# Side-chain requirements of a nanobody directed at a putative pre-16S rRNA nuclease

A protein surface rich in charged side chains poses a particular chemical problem. Its polar groups are already well solvated, so a binder must replace the water it displaces while finding enough nonpolar surface to pack against. The site studied here, on a putative pre-16S rRNA nuclease from Eubacteriales, was of this kind: its helices and loops mixed carboxylates and a lysine with small residues and accessible backbone.

Target sequence: MGRVLAIDNGSRRIGIALSDPLRIIAQSFRTVYRNQRDPERAVCEIAEIVSENDVDEIVIGAPNRTDGKCGESLRLAEELGALLYEKTGIQPKYLDERYTTVIASRYLIETGASREKRKAVIDQMAAQVILREYLDNLRSSEN

Starting nanobody (VHH) sequence: DVQLQASGGGSVQAGGSLRLSCVASQNISSFYSIGWYRQVPGSQRERVALIASRHIDYAGSVEGRFTISRDNAKNSIYLQMNNLKPEDSAVYYCRAIGRNDYWGQGTQVTVSS

Modelled complex:
Amino acid sequence: MGRVLAIDNGSRRIGIALSDPLRIIAQSFRTVYRNQRDPERAVCEIAEIVSENDVDEIVIGAPNRTDGKCGESLRLAEELGALLYEKTGIQPKYLDERYTTVIASRYLIETGASREKRKAVIDQMAAQVILREYLDNLRSSEN
Amino acid sequence: DVQLQASGGGSVQAGGSLRLSCVASQNISSFYSIGWYRQVPGSQRERVALIASRHIDYAGSVEGRFTISRDNAKNSIYLQMNNLKPEDSAVYYCRAIGRNDYWGQGTQVTVSS
């Protein structure tokens, strides 16, 4: 069974989390930075992570934050997903992540981390929350 | 540079089988994925099958009939096409996907009813 990769699709920063091969643990992994002049670079970096880490499922958060319209956030997530599907053959799944960044941000503010460090870590933690939610859904007690 | 050589096309009756081969000039495990695409005249190329280290993806129209496989030692991928239909007629191309994209020469598949 391969690992699950979760993505928090930000405009400048893309948070990445990975599961273990048994899909029990969600762990923050990396922040991928977008380059406005070379948008393909970020997609290639994620495709490399997929290839190098034995990934066979991808989950992308569809953020409904006030800094972007709901439809726009989903469209951007699907745009990234289509590019990854083309490179990897893995059709991504999409989850509503409306609350994940708020949860991660509150936790880190309490720790006192610098603003720059908090932004990178928040993106990774948002991806981890997305992944935790997905893994919990797979093991739903509803049978 | 990477070269891909596709072969194994031909003409068959509907319900028949063909096996396509694609040989790469370098180690195929260095790519994110490698696969088969097909094109009829006047249309865009469509993906038929893709193979990566842990994942195989098929177009819905060929699932259950076509099987992609690879042999890393021979730097080759294969497409076993069973129960062929006239709508499978096309030029078939292999493609290697990495930091750069590489395409092979096409091989014609013609399925007559």

All complexes were modeled, and every binding outcome is a prediction drawn from them, not a measurement. Residues are numbered sequentially along each chain, without an antibody numbering scheme. Each variant was made from, and compared with, the best design up to that point, termed the current lead.

## The CDR1 contact with the target's A47 and E48

The Y32I mutation was evaluated against the starting design, and its predicted effect on binding was unfavorable. Y32, in the binder's CDR1, had rested against the target's A47 and E48 and formed a hydrogen bond with E48. The isoleucine variant could not be placed reliably on the target. A branched aliphatic side chain may have covered this helical surface less well than a flat ring, and the starting design was retained.

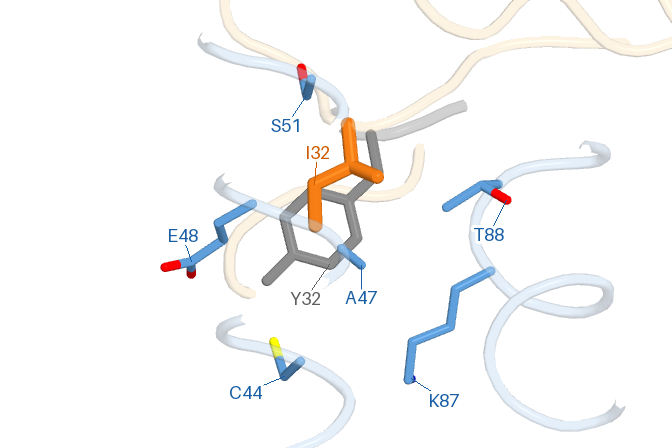
Y32I beside target residues A47 and E48, with the old side chain in gray, the new one in orange and the target's residues in blue. Dashes in these pictures mark polar contacts in a single prediction; the text goes by what most predictions agree on, which may be fewer bonds.

Once Y32R and I97D were introduced, the modeled interaction weakened greatly. The pair removed both the CDR1 ring and the CDR3 isoleucine that had lain against the target's K87, and no dependable binding geometry emerged. Although each new charge was opposite to that of a nearby target residue, desolvation and lost packing may have outweighed any attraction. Neither mutation was kept.

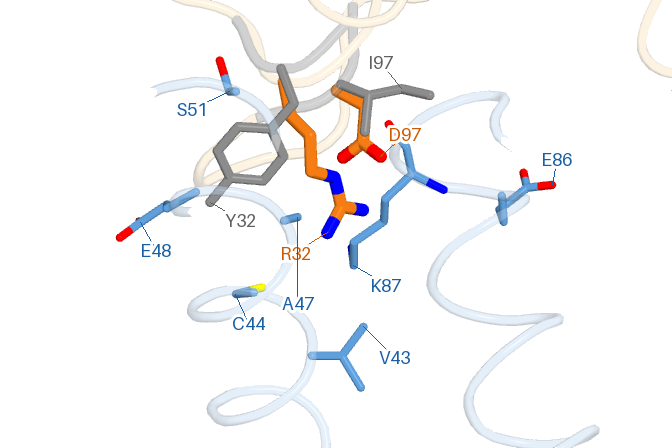
Y32R and I97D, superimposed on the earlier design's pose, near target residues A47, E48 and K87.

The Y32F variant was predicted to bind more avidly than the current lead. Phenylalanine gave up the hydrogen bond to the target's E48, but preserved the packing on A47 and E48 and extended it to C44. The ring therefore appeared to be the useful part of tyrosine, perhaps because a hydrogen bond to an exposed carboxylate gains little over hydration. Y32F was carried forward.

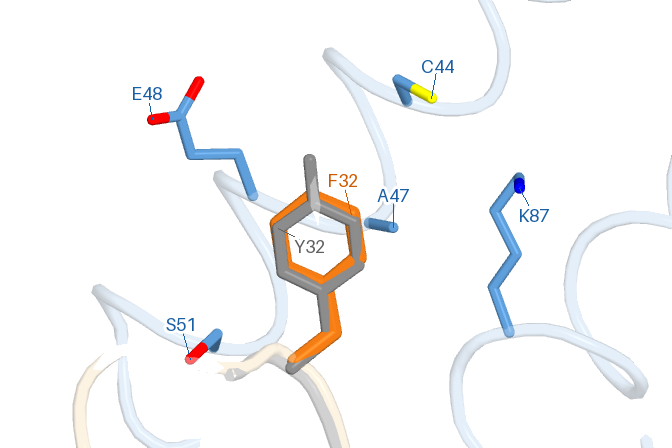
Y32F with target residues C44, A47 and E48.

## CDR1, CDR2 and the target loops bearing D54 and G89

Given S33A and R54Y, the variant was expected to fall far short of the current lead. The binder's S33 had hydrogen-bonded to the backbone of the target's K87, while R54, in CDR2, had packed against the target's G2 and D54 and formed a salt bridge with the latter. Alanine lacks the hydroxyl and tyrosine the positive charge, so either loss could explain why the variant found no convincing position. It was discarded.

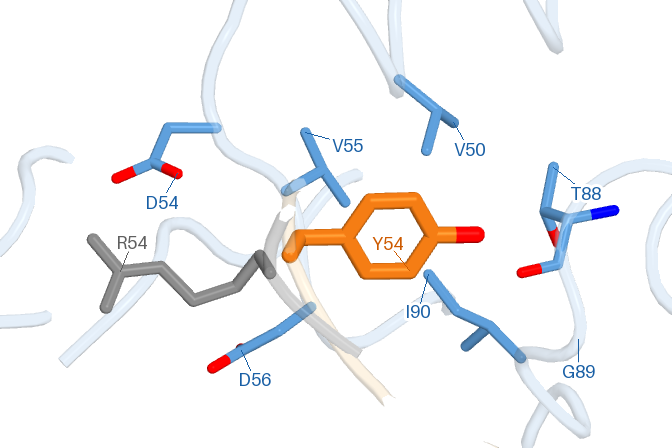
R54Y, overlaid on the earlier design's pose, near target residues D54, V55 and D56.

Under F31Q and R54L, computed binding was much worse. F31, in CDR1, had only grazed the target's S51, whereas leucine at binder position 54 could not reproduce the salt bridge to the target's D54. The complex was too uncertain to interpret, and the lead stood. This result and the preceding one were consistent with a need for arginine at 54, although neither tested it alone.

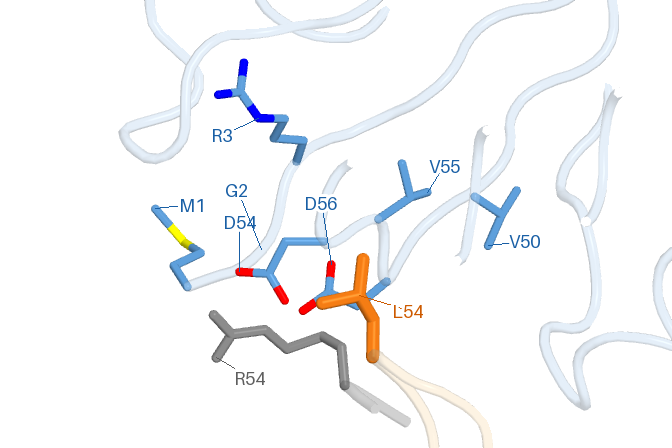
R54L, placed on the earlier design's pose, with target residues G2 and D54.

The combination of F32Y and S33A was classified as strongly reducing predicted affinity, and was rejected. It altered the ring lying on the target's C44, A47 and E48 and removed the hydroxyl that bonded to the K87 backbone, leaving no well-defined complex. In sequence, this was simply the starting design with S33A. Because the earlier gap between tyrosine and phenylalanine had been more moderate, the serine probably made a contribution of its own.

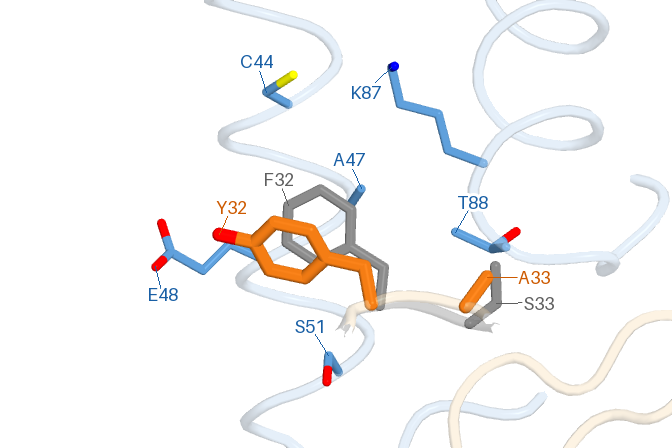
F32Y and S33A, superimposed on the earlier design's pose, with target residues C44, A47, E48 and K87.

When F31T and F32Q were evaluated together, the prediction was highly unfavorable. Polar side chains replaced both CDR1 rings, one marginally in contact with the target's S51 and the other seated on C44, A47 and E48. New contacts could not be assigned with confidence. Loss of the F32 packing was the likelier cause, though F31 may have helped shape the loop, and both phenylalanines stayed.

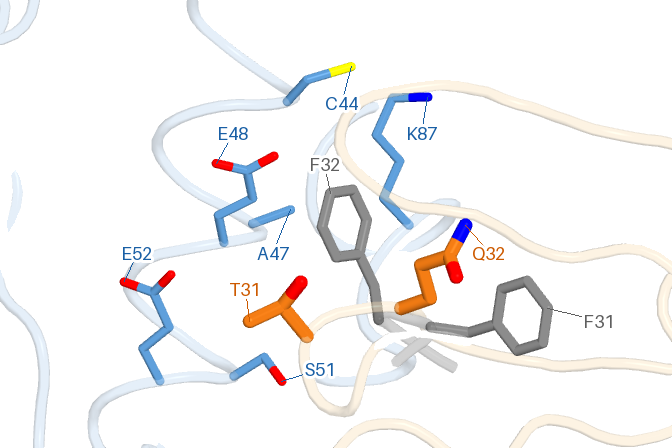
F31T and F32Q near target residues C44, A47, E48 and S51.

## CDR2 and the target segment from Y85 to G89

With L50M introduced into CDR2, the predicted interaction weakened sharply. L50 had made only glancing contact with the target's E86, T88 and G89, yet the methionine variant had no reliable docked arrangement. Such light contacts did not explain so large an effect, although the branched leucine might have supported neighboring binder residues. L50 was retained.

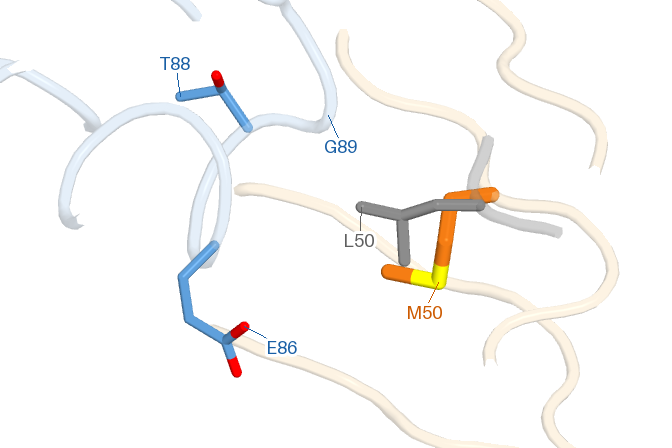
L50M beside target residues E86, T88 and G89.

The variant carrying D57R and N100T was predicted to bind more tightly than the current lead, and replaced it. In CDR2, D57 had packed against the target's Y85 and G89 and hydrogen-bonded to Y85. R57 still lay against Y85 but bonded instead to the G89 backbone, a role suited to a long side chain that donates hydrogen bonds. Position 100, in CDR3, made no persistent target contact before or after.

The surrounding interface also shifted. The binder's F32 gained packing on the target's K87, and its A52 on T88. The binder's S33 moved its hydrogen bond from the backbone of K87 to that of E86, while framework residue R47 lost its bonds to the target backbone at Y85 and E86. D57R was the more plausible source of the gain, but the mutations were not tested separately.

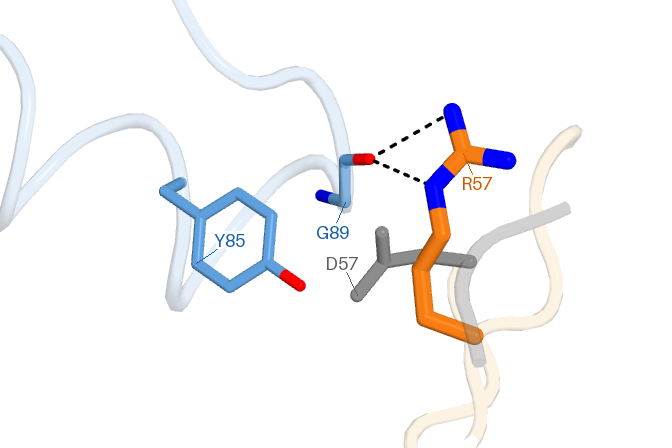
D57R with target residues Y85 and G89.

Given R57P, binding was expected to fall well below that of the current lead. Proline can neither donate a hydrogen bond to the target's G89 nor extend along Y85 as arginine had, and its ring may also have distorted the binder's backbone. The variant's placement was uncertain, and R57 remained.

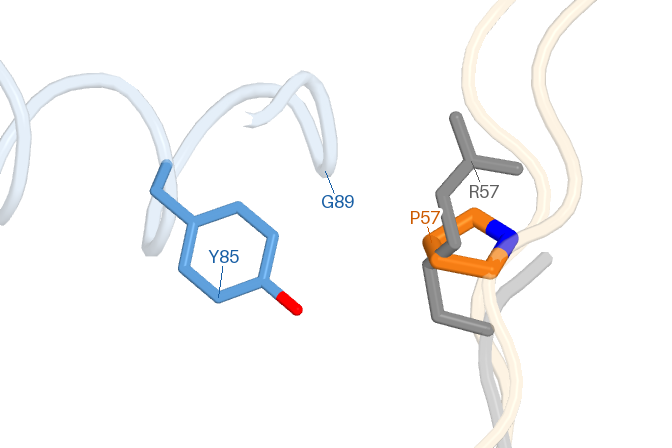
R57P beside target residues Y85 and G89.

## Loop contacts across the target's helices

Under S53Q and I97N, modeled binding was better. In CDR2, S53 had scarcely reached the target's S51, whereas the longer glutamine packed against it and formed a hydrogen bond. In CDR3, I97 had by this stage rested on the target's E86, and asparagine replaced that contact with hydrogen bonds to the E86 backbone and to K87. Neutral amides seemed to suit these polar surroundings, although their individual shares were unresolved. Both mutations entered the lead.

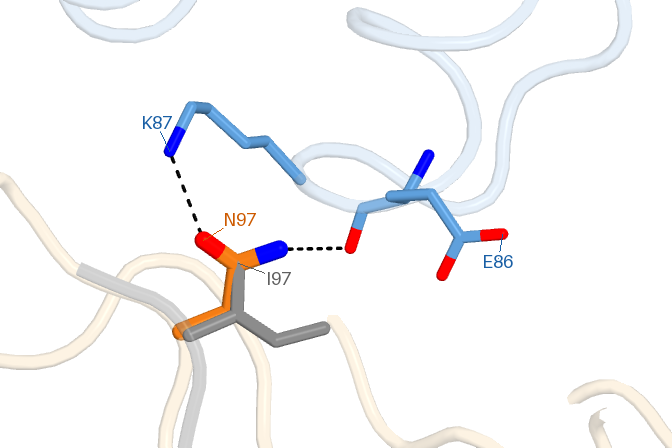
I97N with target residues E86 and K87.

The F32G and R99D variant was classed as having much lower predicted affinity. Glycine removed the ring that had spanned the target's C44, A47, E48 and K87. In CDR3, R99 had packed against C44 and formed a salt bridge with E48, which aspartate would be expected to repel. Either change could have accounted for the absence of a credible complex, and neither was adopted.

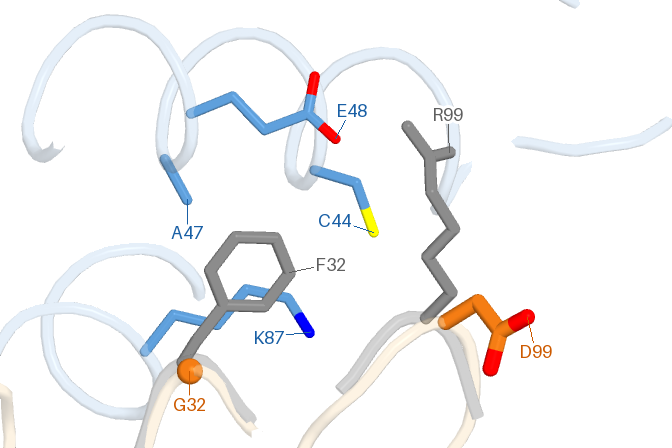
F32G and R99D, overlaid on the earlier design's pose, with target residues C44, A47, E48 and K87.

H55Y and R57I were assessed jointly, and the computed effect was strongly unfavorable. The binder's H55, in CDR2, had fitted against the target's G89 and I90, while R57 had engaged Y85 and the G89 backbone. No trustworthy geometry was obtained for the variant. Tyrosine may have been too bulky for this loop, and the isoleucine side chain could not supply arginine's hydrogen bond. The lead was unchanged.

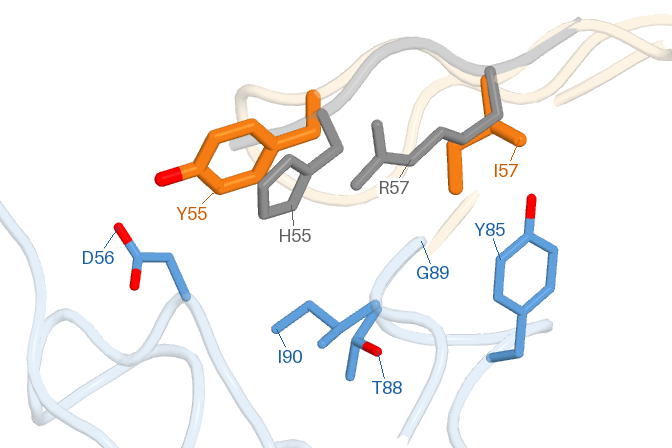
H55Y and R57I, placed on the earlier design's pose, near target residues Y85, G89 and I90.

Once Q53S and R99G were introduced, the predicted interaction became far weaker. Serine restored the short side chain that had hardly reached the target's S51, and glycine eliminated the arginine that had contacted C44 and paired with E48. The binding mode was left unresolved and the variant was set aside. Both variants lacking R99 had thus fared badly, but each carried another potentially damaging mutation.

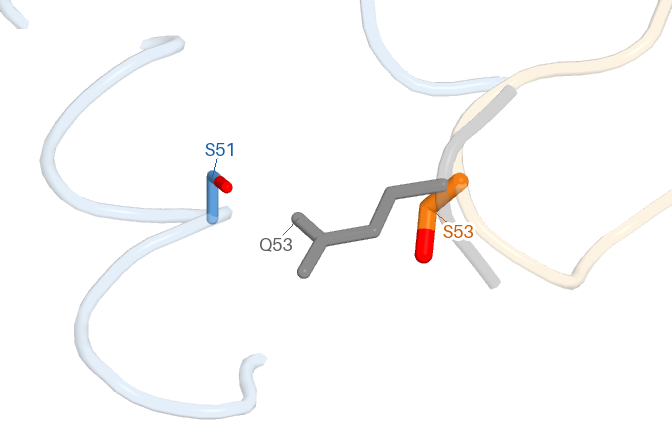
Q53S, superimposed on the earlier design's pose, beside target residue S51.

The F32I and S33A variant was predicted to bind much less avidly than the current lead, and was not kept. It lacked both the aromatic contact with the target's C44, A47, E48 and K87 and the serine that had bonded to the E86 backbone and leaned on K87. It could not be positioned with confidence, in keeping with the earlier variants that contained either mutation.

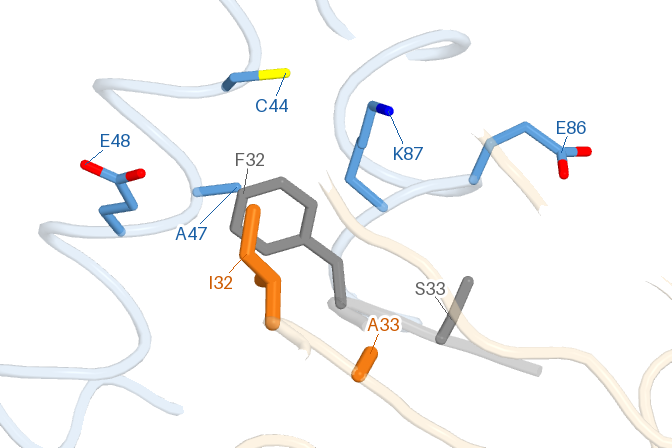
F32I and S33A with target residues C44, A47, E48, E86 and K87.

## The assembled interface

The best design overall combined Y32F, S53Q, D57R, I97N and N100T. It was predicted to bind far better than the starting nanobody, and its interface was modeled with confidence.

Final sequence: DVQLQASGGGSVQAGGSLRLSCVASQNISSFFSIGWYRQVPGSQRERVALIAQRHIRYAGSVEGRFTISRDNAKNSIYLQMNNLKPEDSAVYYCRANGRTDYWGQGTQVTVSS

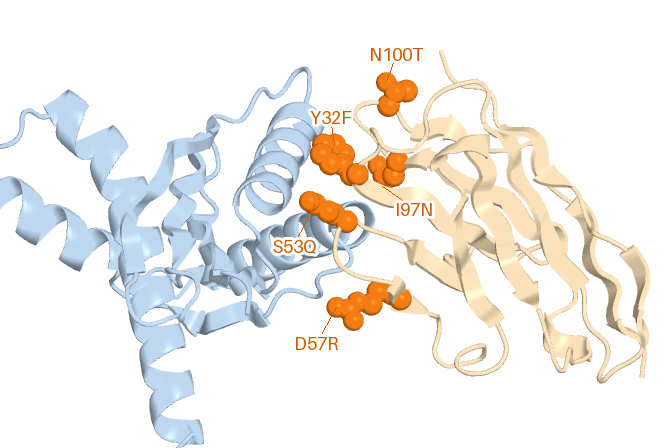
The whole final complex, with the target in pale blue, the binder in pale orange and the side chains that differ from the start as orange spheres.

The predictions favored an aromatic ring at binder position 32, preferably phenylalanine, covering the target's C44, A47, E48 and K87. Around it, the preferred design met the target's carboxylates with arginines: R54 paired with D54, R99 with E48, and R47 and R95 with E86. Hydrogen bonds ran from the binder's S33, N97 and R57 to the target backbone at E86 or G89, from Q53 to S51, from Y37 to E86, and from N97 and the G98 backbone to K87. The binder's A52 and H55 packed along the target from T88 to I90. Only positions 32, 50 and 57 were mutated alone, so preferences elsewhere rested on paired mutations or on modeled contacts.

The predictions disfavored replacing the ring at 32 with isoleucine, placing proline at 57, and even exchanging leucine for methionine at 50. They also went against every variant that removed S33, R54 or R99. On this evidence, the favored binder kept its aromatic anchor, faced the acidic residues with positive charge, and offered polar side chains able to reach the target's S51 and exposed backbone.